# A nanobody against a BlaI/MecI/CopY family regulator

The target, a transcriptional regulator from an Oscillospiraceae bacterium: MEDTMIKLPASELEIMQAIWTLDEEGEKFISASLVMKRFPALNRLKLTTVLTLITRLQTKGFIRTDKLGRSNCYTPLISSAEYRKFAYGDFVEKVYRNDRLDLFSALVNDEALTKEDLEEIKAMIEKTENER

The starting nanobody, which is the first working design: QVQLQESGGGLVQAGGSLRLSCTYSGQISGVILFGWFRQAPGKERETVATIARRYSYRQYADAVKGRFTISRDNAKDTVYLEMNSLKPEDTAVYYCASRLGTNLGGEFDNWGQGTQVTVSS

Co-folded model of the target and the binder:
């Protein structure tokens, strides 16, 4: 109950994805200016808006903020992998009403999948069954 | 406001082990981090380890890496510090602390009373 992850609104998730990307590349000093420099699509937003979104991420416990001189430095408190696991479960629950077979049916019937993709999916299923 | 209570301190021989506990109570809403800090006589208080309240994040001071482990049990409202291979230099008062996400200044904003750890040579 108390460990339930907070789902991020789209705008906050966009900022958080930028921070994860920089952190995974090994950036040691992630600032708002670096985020906006490295992710030009974010320049559609005013800096004050980006800072507000970052403040929300800290309040929600997704990042910690530390001062480095006159700048703020951000560090993720949750990995992107941890969030993706939550996001998958939330999506299954709220869109597919916990019907994982219905979700799986939708995935394998995706017309964008090639025969090669389907063979790889089949191999993954066989591996999972052997590891049960 | 969250209340923090440390326990588990004591006297131990060099090379020994101790486990510190920090039980928290009260209004925990908004807390994003817990940490263990220590202060030796005549020295400034220093960070030992920090842990996210909910997530996988952990950070250790260089002096304790590989010897100390921070962990939490949210079902018991407790944060732990497992201290192994203790050295006389680890002698200090150890404090548990927490930080609110609304505290944008980066400092921990709530503190326990502390528990003494003494490591004899």
């Amino acid at each position: 109950m108390e460990d339930t992850m907070i789902k991020l609104p789209a705008s906050e998730l966009e900022i958080m994805q930028a921070i994860w990307t920089l952190d995974e590349e090994g950036e040691k000093f992630i600032s708002a200016s670096l985020v906006m420099k490295r992710f030009p699509a974010l320049n559609r937003l005013k800096l004050t808006t980006v800072l507000t979104l970052i403040t929300r991420l800290q309040t929600k416990g997704f990042i910690r903020t530390d001062k480095l001189g006159r700048s703020n430095c951000y560090t993720p408190l949750i990995s992107s992998a941890e969030y993706r696991k939550f996001a998958y479960g939330d999506f299954v629950e709220k869109v597919y009403r916990n019907d994982r077979l219905d979700l799986f049916s939708a995935l394998v019937n995706d017309e964008a999948l090639t025969k090669e993709d389907l063979e790889e999916i089949k191999a993954m299923i066989e591996k999972t069954e052997n590891e049960r | 406001q969250v209340q923090l209570q440390e326990s588990g301190g004591g006297l131990v021989q060099a090379g020994g082990s101790l486990r510190l506990s920090c039980t928290y109570s009260g209004q925990i809403s908004g807390v994003i981090l817990f940490g263990w800090f220590r202060q030796a006589p005549g020295k400034e208080r220093e960070t030992v380890a920090t842990i996210a309240r909910r997530y996988s994040y952990r950070q250790y001071a260089d002096a304790v890496k590989g010897r100390f482990t921070i962990s939490r049990d949210n079902a018991k409202d407790t944060v732990y510090l497992e201290m192994n291979s203790l050295k006389p230099e680890d002698t200090a008062v150890y404090y548990c602390a927490s930080r609110l996400g609304t505290n944008l200044g980066g400092e921990f904003d709530n503190w326990g009373q502390g528990t003494q750890v003494t490591v004899s040579s």

The target site spans helical residues (Thr55, Gln58 to Lys60, Glu82), strands (Ile63 to Thr65, Thr75, Pro76) and loops (the N-terminus, Gly61, Leu77, Ile78). Nanobody numbering is sequential, and swapped residues are always the binder's. Every structure and binding verdict here comes from computation, not measurement.

## The binding loops across the site

Glycine in place of Ser56, with tryptophan in place of Tyr57, is predicted to impair binding severely. In CDR2, Ser56 hydrogen-bonds to target Glu82, while Tyr57 hydrogen-bonds to target Arg64 and lies against it and Leu77. Both hydroxyls disappear and no reliable complex emerges, so either swap could be responsible.

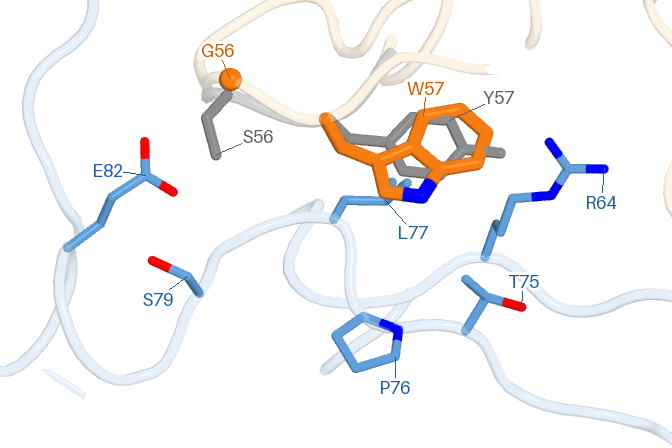
Trp57 and Gly56 near target Arg64, Leu77 and Glu82, with old side chains gray, new ones orange and target residues blue. Each close-up shows one of several predicted models, with close polar atoms joined by dashes; the text goes by what most predictions agree on, which may be fewer bonds.

With tryptophan in place of Gly101 and valine in place of Asn103, the design underperforms badly in silico. Both original CDR3 residues hydrogen-bond to target Gln58 through their backbones. The variant's placement is uncertain; bulk or branching may disturb the loop shape that positions those bonds.

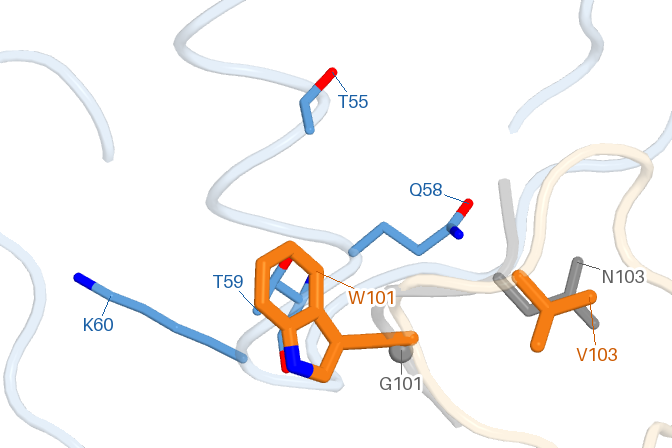
Trp101 and Val103, overlaid on the earlier pose, near target Thr55, Gln58 and Thr59.

Isoleucine in place of Arg99, with serine in place of Leu100, leaves predicted binding about level, and neither is kept. Arg99 forms a salt bridge with target Asp66 and hydrogen-bonds to the Thr65 backbone, but sits near the like-charged Arg64. Ile99 only grazes target Arg64, which binder Tyr57 no longer contacts. Ser100 brushes target Gln58, where Leu100 had no stable partner. Relief from repulsion may offset the lost bonds.

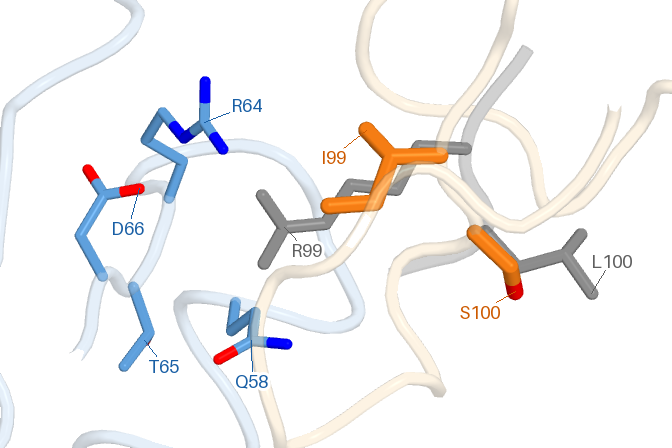
Ile99 and Ser100 near target Gln58, Arg64, Thr65 and Asp66.

Proline in place of Ile32 is predicted to impair binding sharply. This CDR1 isoleucine rests on target Gly61, where the absence of a side chain lets a nonpolar group approach the backbone. The variant has no dependable docked structure; proline may lack the reach or distort the loop.

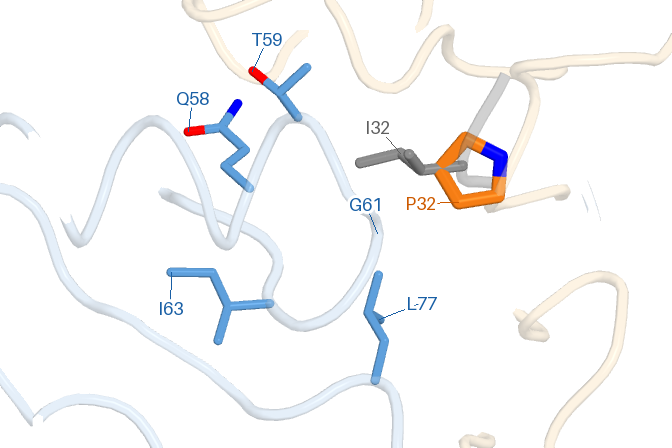
Pro32 near target Gly61, Ile63 and Leu77.

The design with histidine in place of Tyr55 and methionine in place of Gly105 underperforms heavily in silico. Tyr55 covers the hydrophobic target residues Met5, Leu77 and Ile78, whereas Gly105 has no consistent contact. Without a trustworthy model, the effect of a more polar ring cannot be separated from that of a less flexible CDR3.

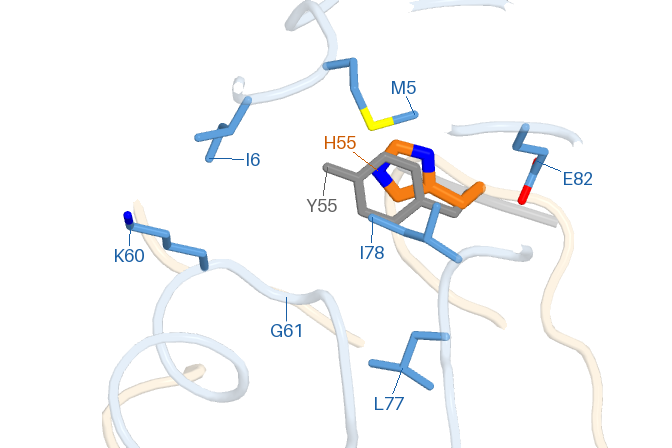
His55 near target Met5, Leu77 and Ile78.

## CDR3 beside the target's helix and strand

Proline in place of Gly101 is predicted to impair binding greatly. Glycine's backbone bonds to target Gln58, while proline has no amide hydrogen and adopts far fewer conformations. The complex is no longer confidently modelled, suggesting that this stretch depends on glycine's small size or flexibility.

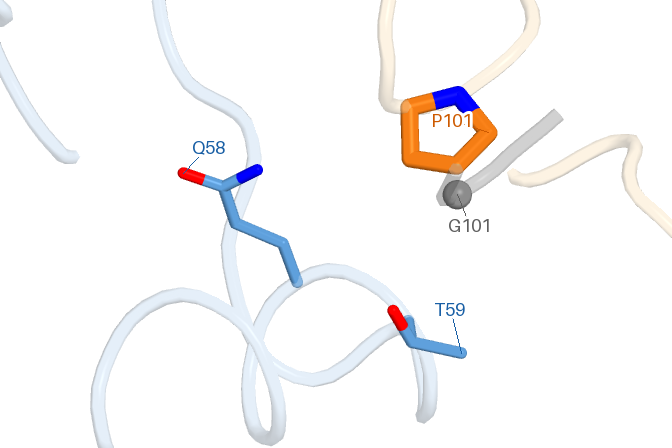
Pro101 near target Gln58 and Thr59.

Arginine in place of Leu104 also underperforms by a wide margin in silico. Leucine sits against target Thr55, and the variant finds no convincing placement. A long, charged side chain probably suits this small packing contact poorly.

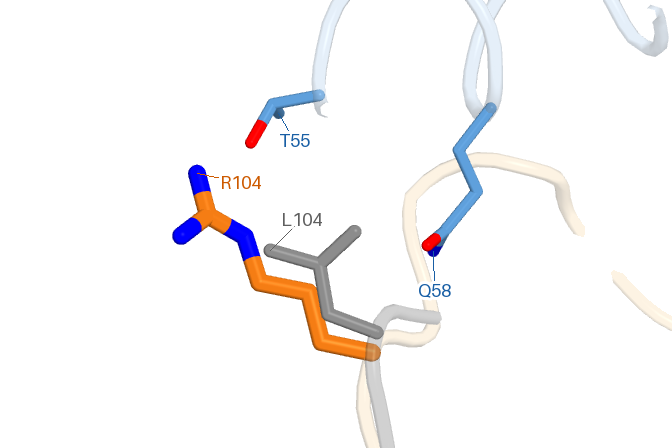
Arg104 near target Thr55 and Gln58.

Serine in place of Arg99, together with histidine in place of Asn103, is predicted to impair binding. Serine cannot reproduce the salt bridge to target Asp66, and histidine might shift the backbone that meets target Gln58. The model is too uncertain to confirm either explanation.

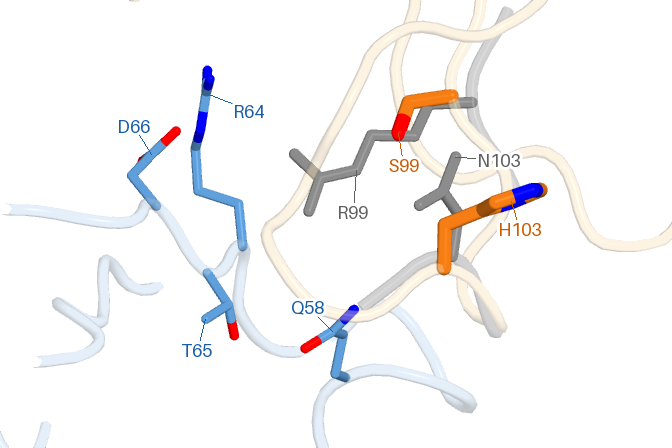
Ser99 and His103 near target Gln58, Arg64 and Asp66.

With asparagine in place of Ser56 and phenylalanine in place of Gly106, the design underperforms in silico. Asn56 keeps the hydrogen bonding to target Glu82 and adds packing. Gly106 only skims target Thr65 and Asp66, whereas Phe106 presses against both, plus Lys67 and Asn72. These richer contacts do not explain the decline, though covering polar groups with a nonpolar ring can be costly.

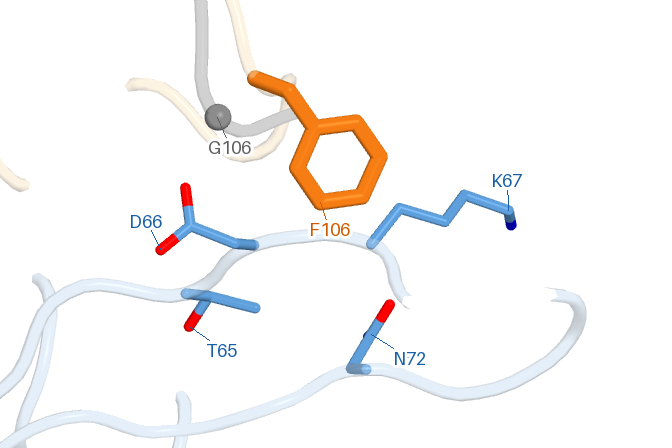
Phe106 near target Thr65, Asp66, Lys67 and Asn72.

## Around target Arg64 and Glu82

A large impairment of binding is predicted for phenylalanine in place of Leu33 with glycine in place of Ser56. Leu33, in CDR1, nestles against target Arg64 and Leu77, where a rigid ring may fit poorly. Glycine also removes the hydroxyl facing target Glu82. No credible complex remains to distinguish these effects.

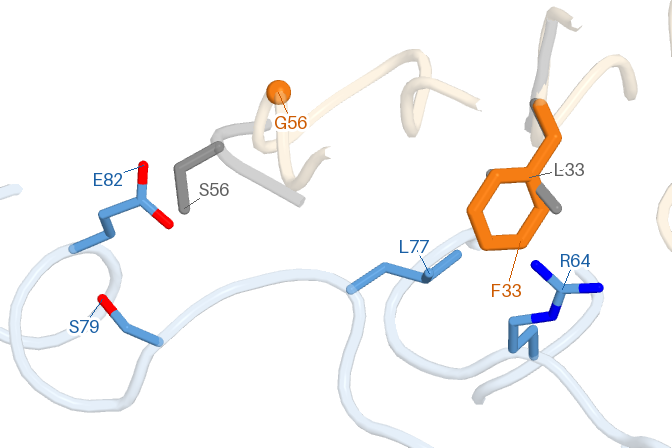
Phe33 and Gly56, superimposed on the earlier pose, near target Arg64, Leu77 and Glu82.

Glutamate in place of Arg99, with threonine in place of Leu104, underperforms in silico. Glu99 trades the bonds to target Thr65 and Asp66 for a salt bridge with Arg64, which the binder's Gly106 backbone now also reaches. Thr104 leaves target Thr55 and makes only glancing contacts. Binder Tyr55 gains target Gly61, but Leu33 loses target Leu77 and Tyr57 loses target Arg64. The new charge pair apparently cannot compensate for the losses.

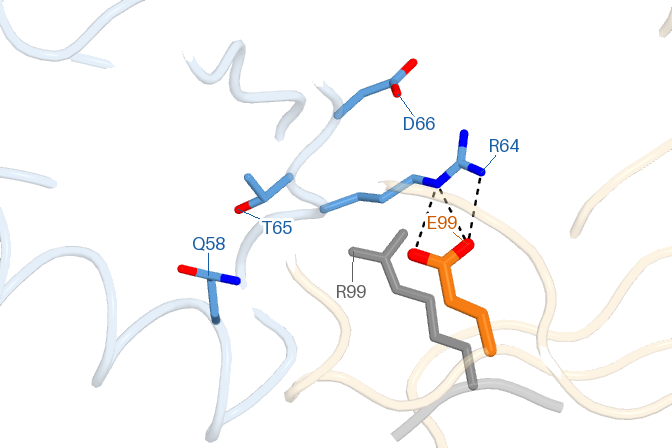
Glu99 near target Arg64, Thr65 and Asp66.

Alanine in place of Ser56 and glutamine in place of Gly101 are together predicted to impair binding severely, and the docking becomes unreliable. Alanine has no hydroxyl for target Glu82, and glutamine adds bulk where the backbone meets target Gln58. Either could suffice.

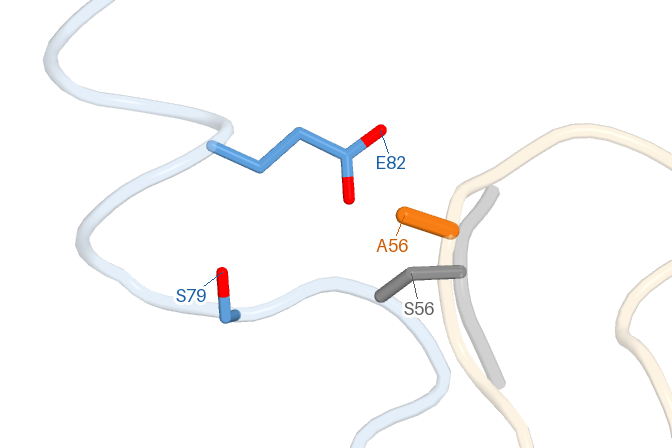
Ala56 near target Ser79 and Glu82.

## The target's N-terminus and the patch around Leu77

Leucine in place of Arg54 outperforms the working design in silico and is carried forward. Arg54, in CDR2, hydrogen-bonds to the backbone of target Glu2 and Thr4; Leu54 instead leans on Asp3. The contacts do not clearly explain the gain, although bonds between a flexible arginine and a chain end may be worth little.

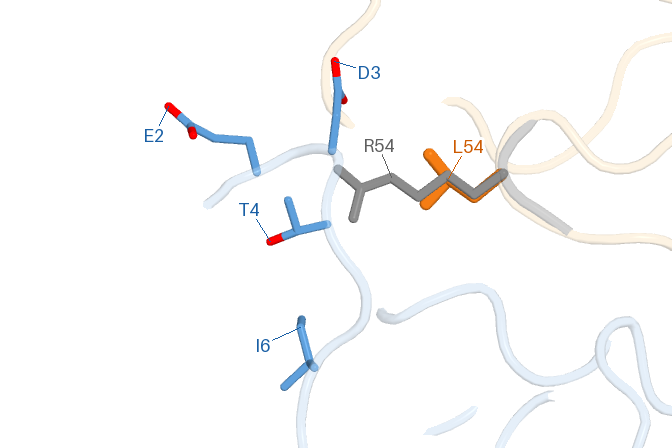
Leu54 near target Glu2, Asp3 and Thr4.

Lysine in place of Ile32 is predicted to impair binding drastically. In the new working design, Ile32 touches target Leu77 as well as Gly61, and the lysine variant cannot be placed with confidence. Taken with the proline result, this suggests a need for both nonpolar character and a suitable shape.

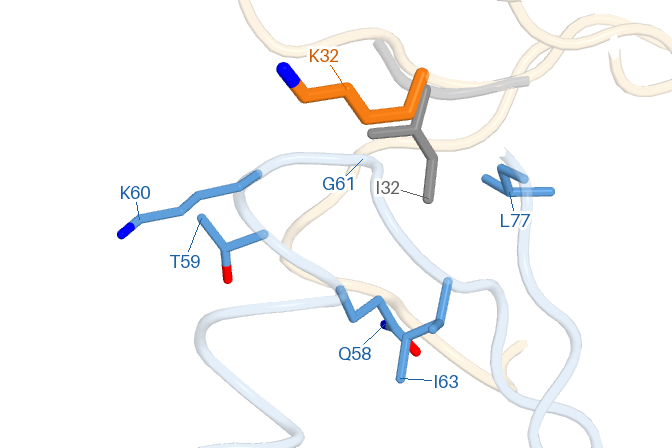
Lys32, overlaid on the earlier pose, near target Lys60, Gly61 and Leu77.

Serine in place of Tyr55, with leucine in place of Arg99, is predicted to improve binding, and both enter the working design. Tyr55 had been lying on target Met5, Gly61 and Ile78. Ser55 keeps Ile78 and hydrogen-bonds to the target's Leu77 backbone. Leu99 gives up the bonds to target Thr65 and Asp66 and only grazes Arg64, removing the like-charge pairing. That arginine loses binder Thr50 and Tyr57 but gains a hydrogen bond to the binder's Gly106 backbone. Either swap, or both, may supply the benefit.

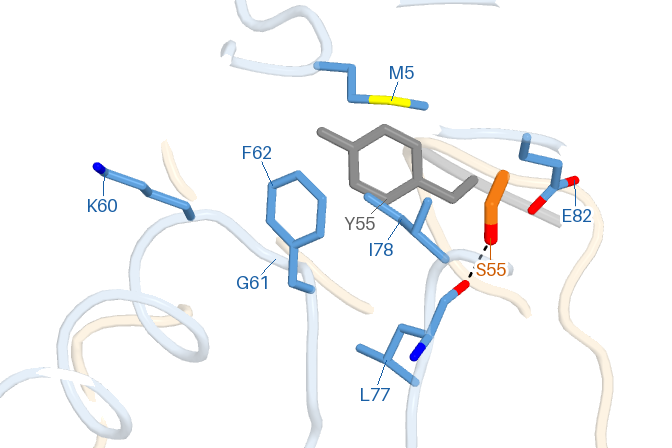
Ser55 near target Gly61, Leu77 and Ile78.

Aspartate in place of Ser55 underperforms the updated working design by far in silico. Asp55 still touches target Ile78, but its hydrogen bond goes to the Ser79 backbone instead of Leu77, and its charge lies against Glu82. Binder Ser56 loses its backbone bond to that glutamate, while Leu54 gains contact with target Ile78. Repulsion between the carboxylates is the likely cause.

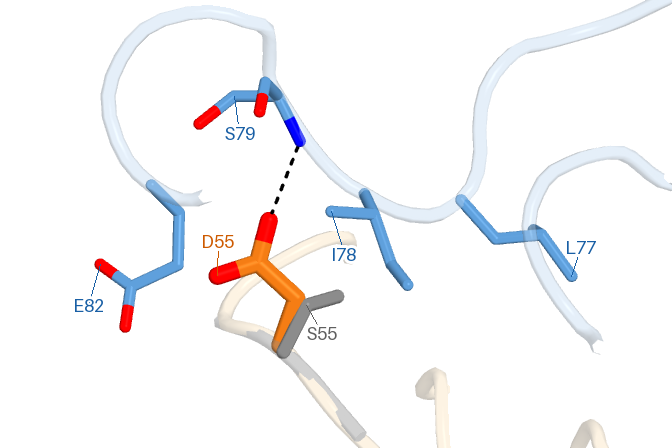
Asp55 near target Leu77, Ile78, Ser79 and Glu82.

## The CDR3 backbone at target Gln58

Leucine in place of Gly101, with tyrosine in place of Phe108, is predicted to impair binding heavily. Gly101 supplies a backbone bond to target Gln58, whereas Phe108 has only slight contact with target Arg64. No settled complex emerges. The earlier results make position 101 the stronger suspect, though this pair cannot establish that.

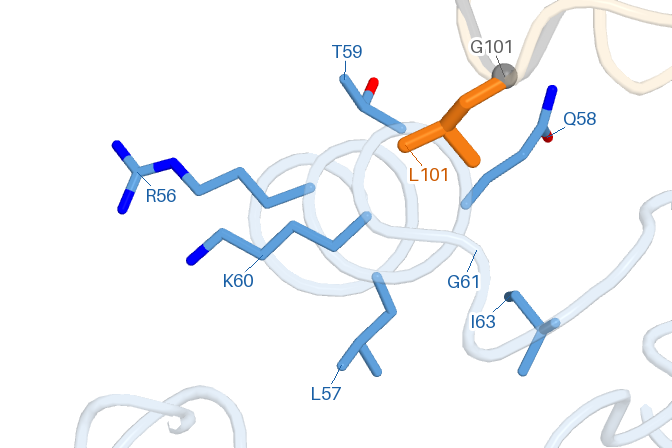
Leu101, superimposed on the earlier pose, near target Gln58, Thr59 and Gly61.

Aspartate in place of Gly101, on its own, underperforms severely in silico. Its placement is also doubtful, with no assurance that the bond to target Gln58 survives. Aromatic, aliphatic, polar, acidic and proline replacements all accompany large declines, which points to limited room or a backbone shape that favors glycine.

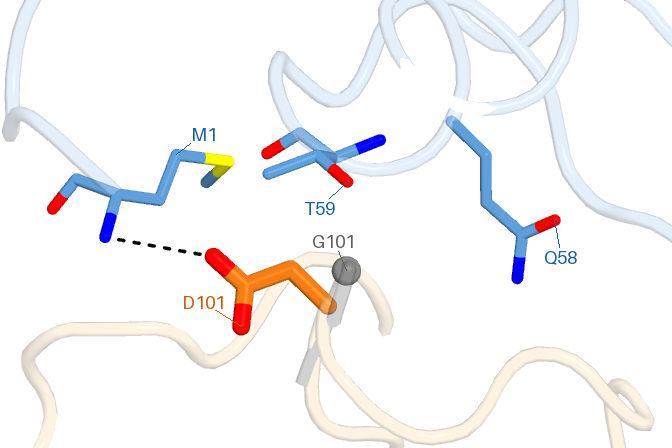
Asp101 near target Met1, Gln58 and Thr59.

## What this target wants from a binder

The best design carries leucine in place of Arg54, serine in place of Tyr55 and leucine in place of Arg99. It far outperforms the starting nanobody in silico, although its predicted interface is only moderately confident.

Its sequence: QVQLQESGGGLVQAGGSLRLSCTYSGQISGVILFGWFRQAPGKERETVATIARLSSYRQYADAVKGRFTISRDNAKDTVYLEMNSLKPEDTAVYYCASLLGTNLGGEFDNWGQGTQVTVSS

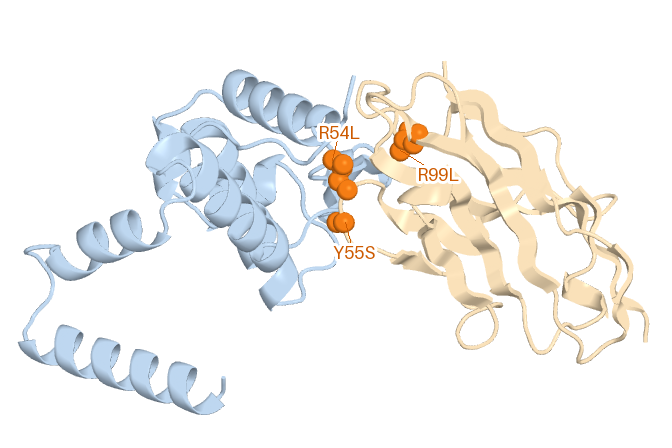
The final complex, with the target pale blue, the binder pale orange and the side chains changed from the start as orange spheres.

In CDR1, the predictions favor aliphatic side chains: Ile32 against target Gly61 and Leu77, and Leu33 against target Arg64 and Leu77. Binder Tyr57 also covers that leucine.

In CDR2, they favor leucine at 54, which now packs on target Thr4 while binder Arg53 forms a salt bridge with target Asp3. Small, neutral hydrogen-bonding residues suit the next positions, with Ser55 meeting the target's Leu77 backbone and Ser56 meeting target Glu82. Neither serine's advantage is isolated from other swaps, except for Ser55 over aspartate.

In CDR3, the predictions favor retaining Gly101 and Asn103, whose backbones engage target Gln58, along with Leu104 on target Thr55 and Gly106, whose backbone bonds to target Arg64. Position 99 appears to accept an aliphatic residue in place of the salt-bridging arginine, though it was only changed in pairs.

The predictions argue against replacing Gly101, putting proline or lysine at 32, placing arginine at 104, or bringing a negative charge to position 55 beside target Glu82. Extra contacts alone do not reliably improve predicted binding here; loop shape and local charge seem to matter more.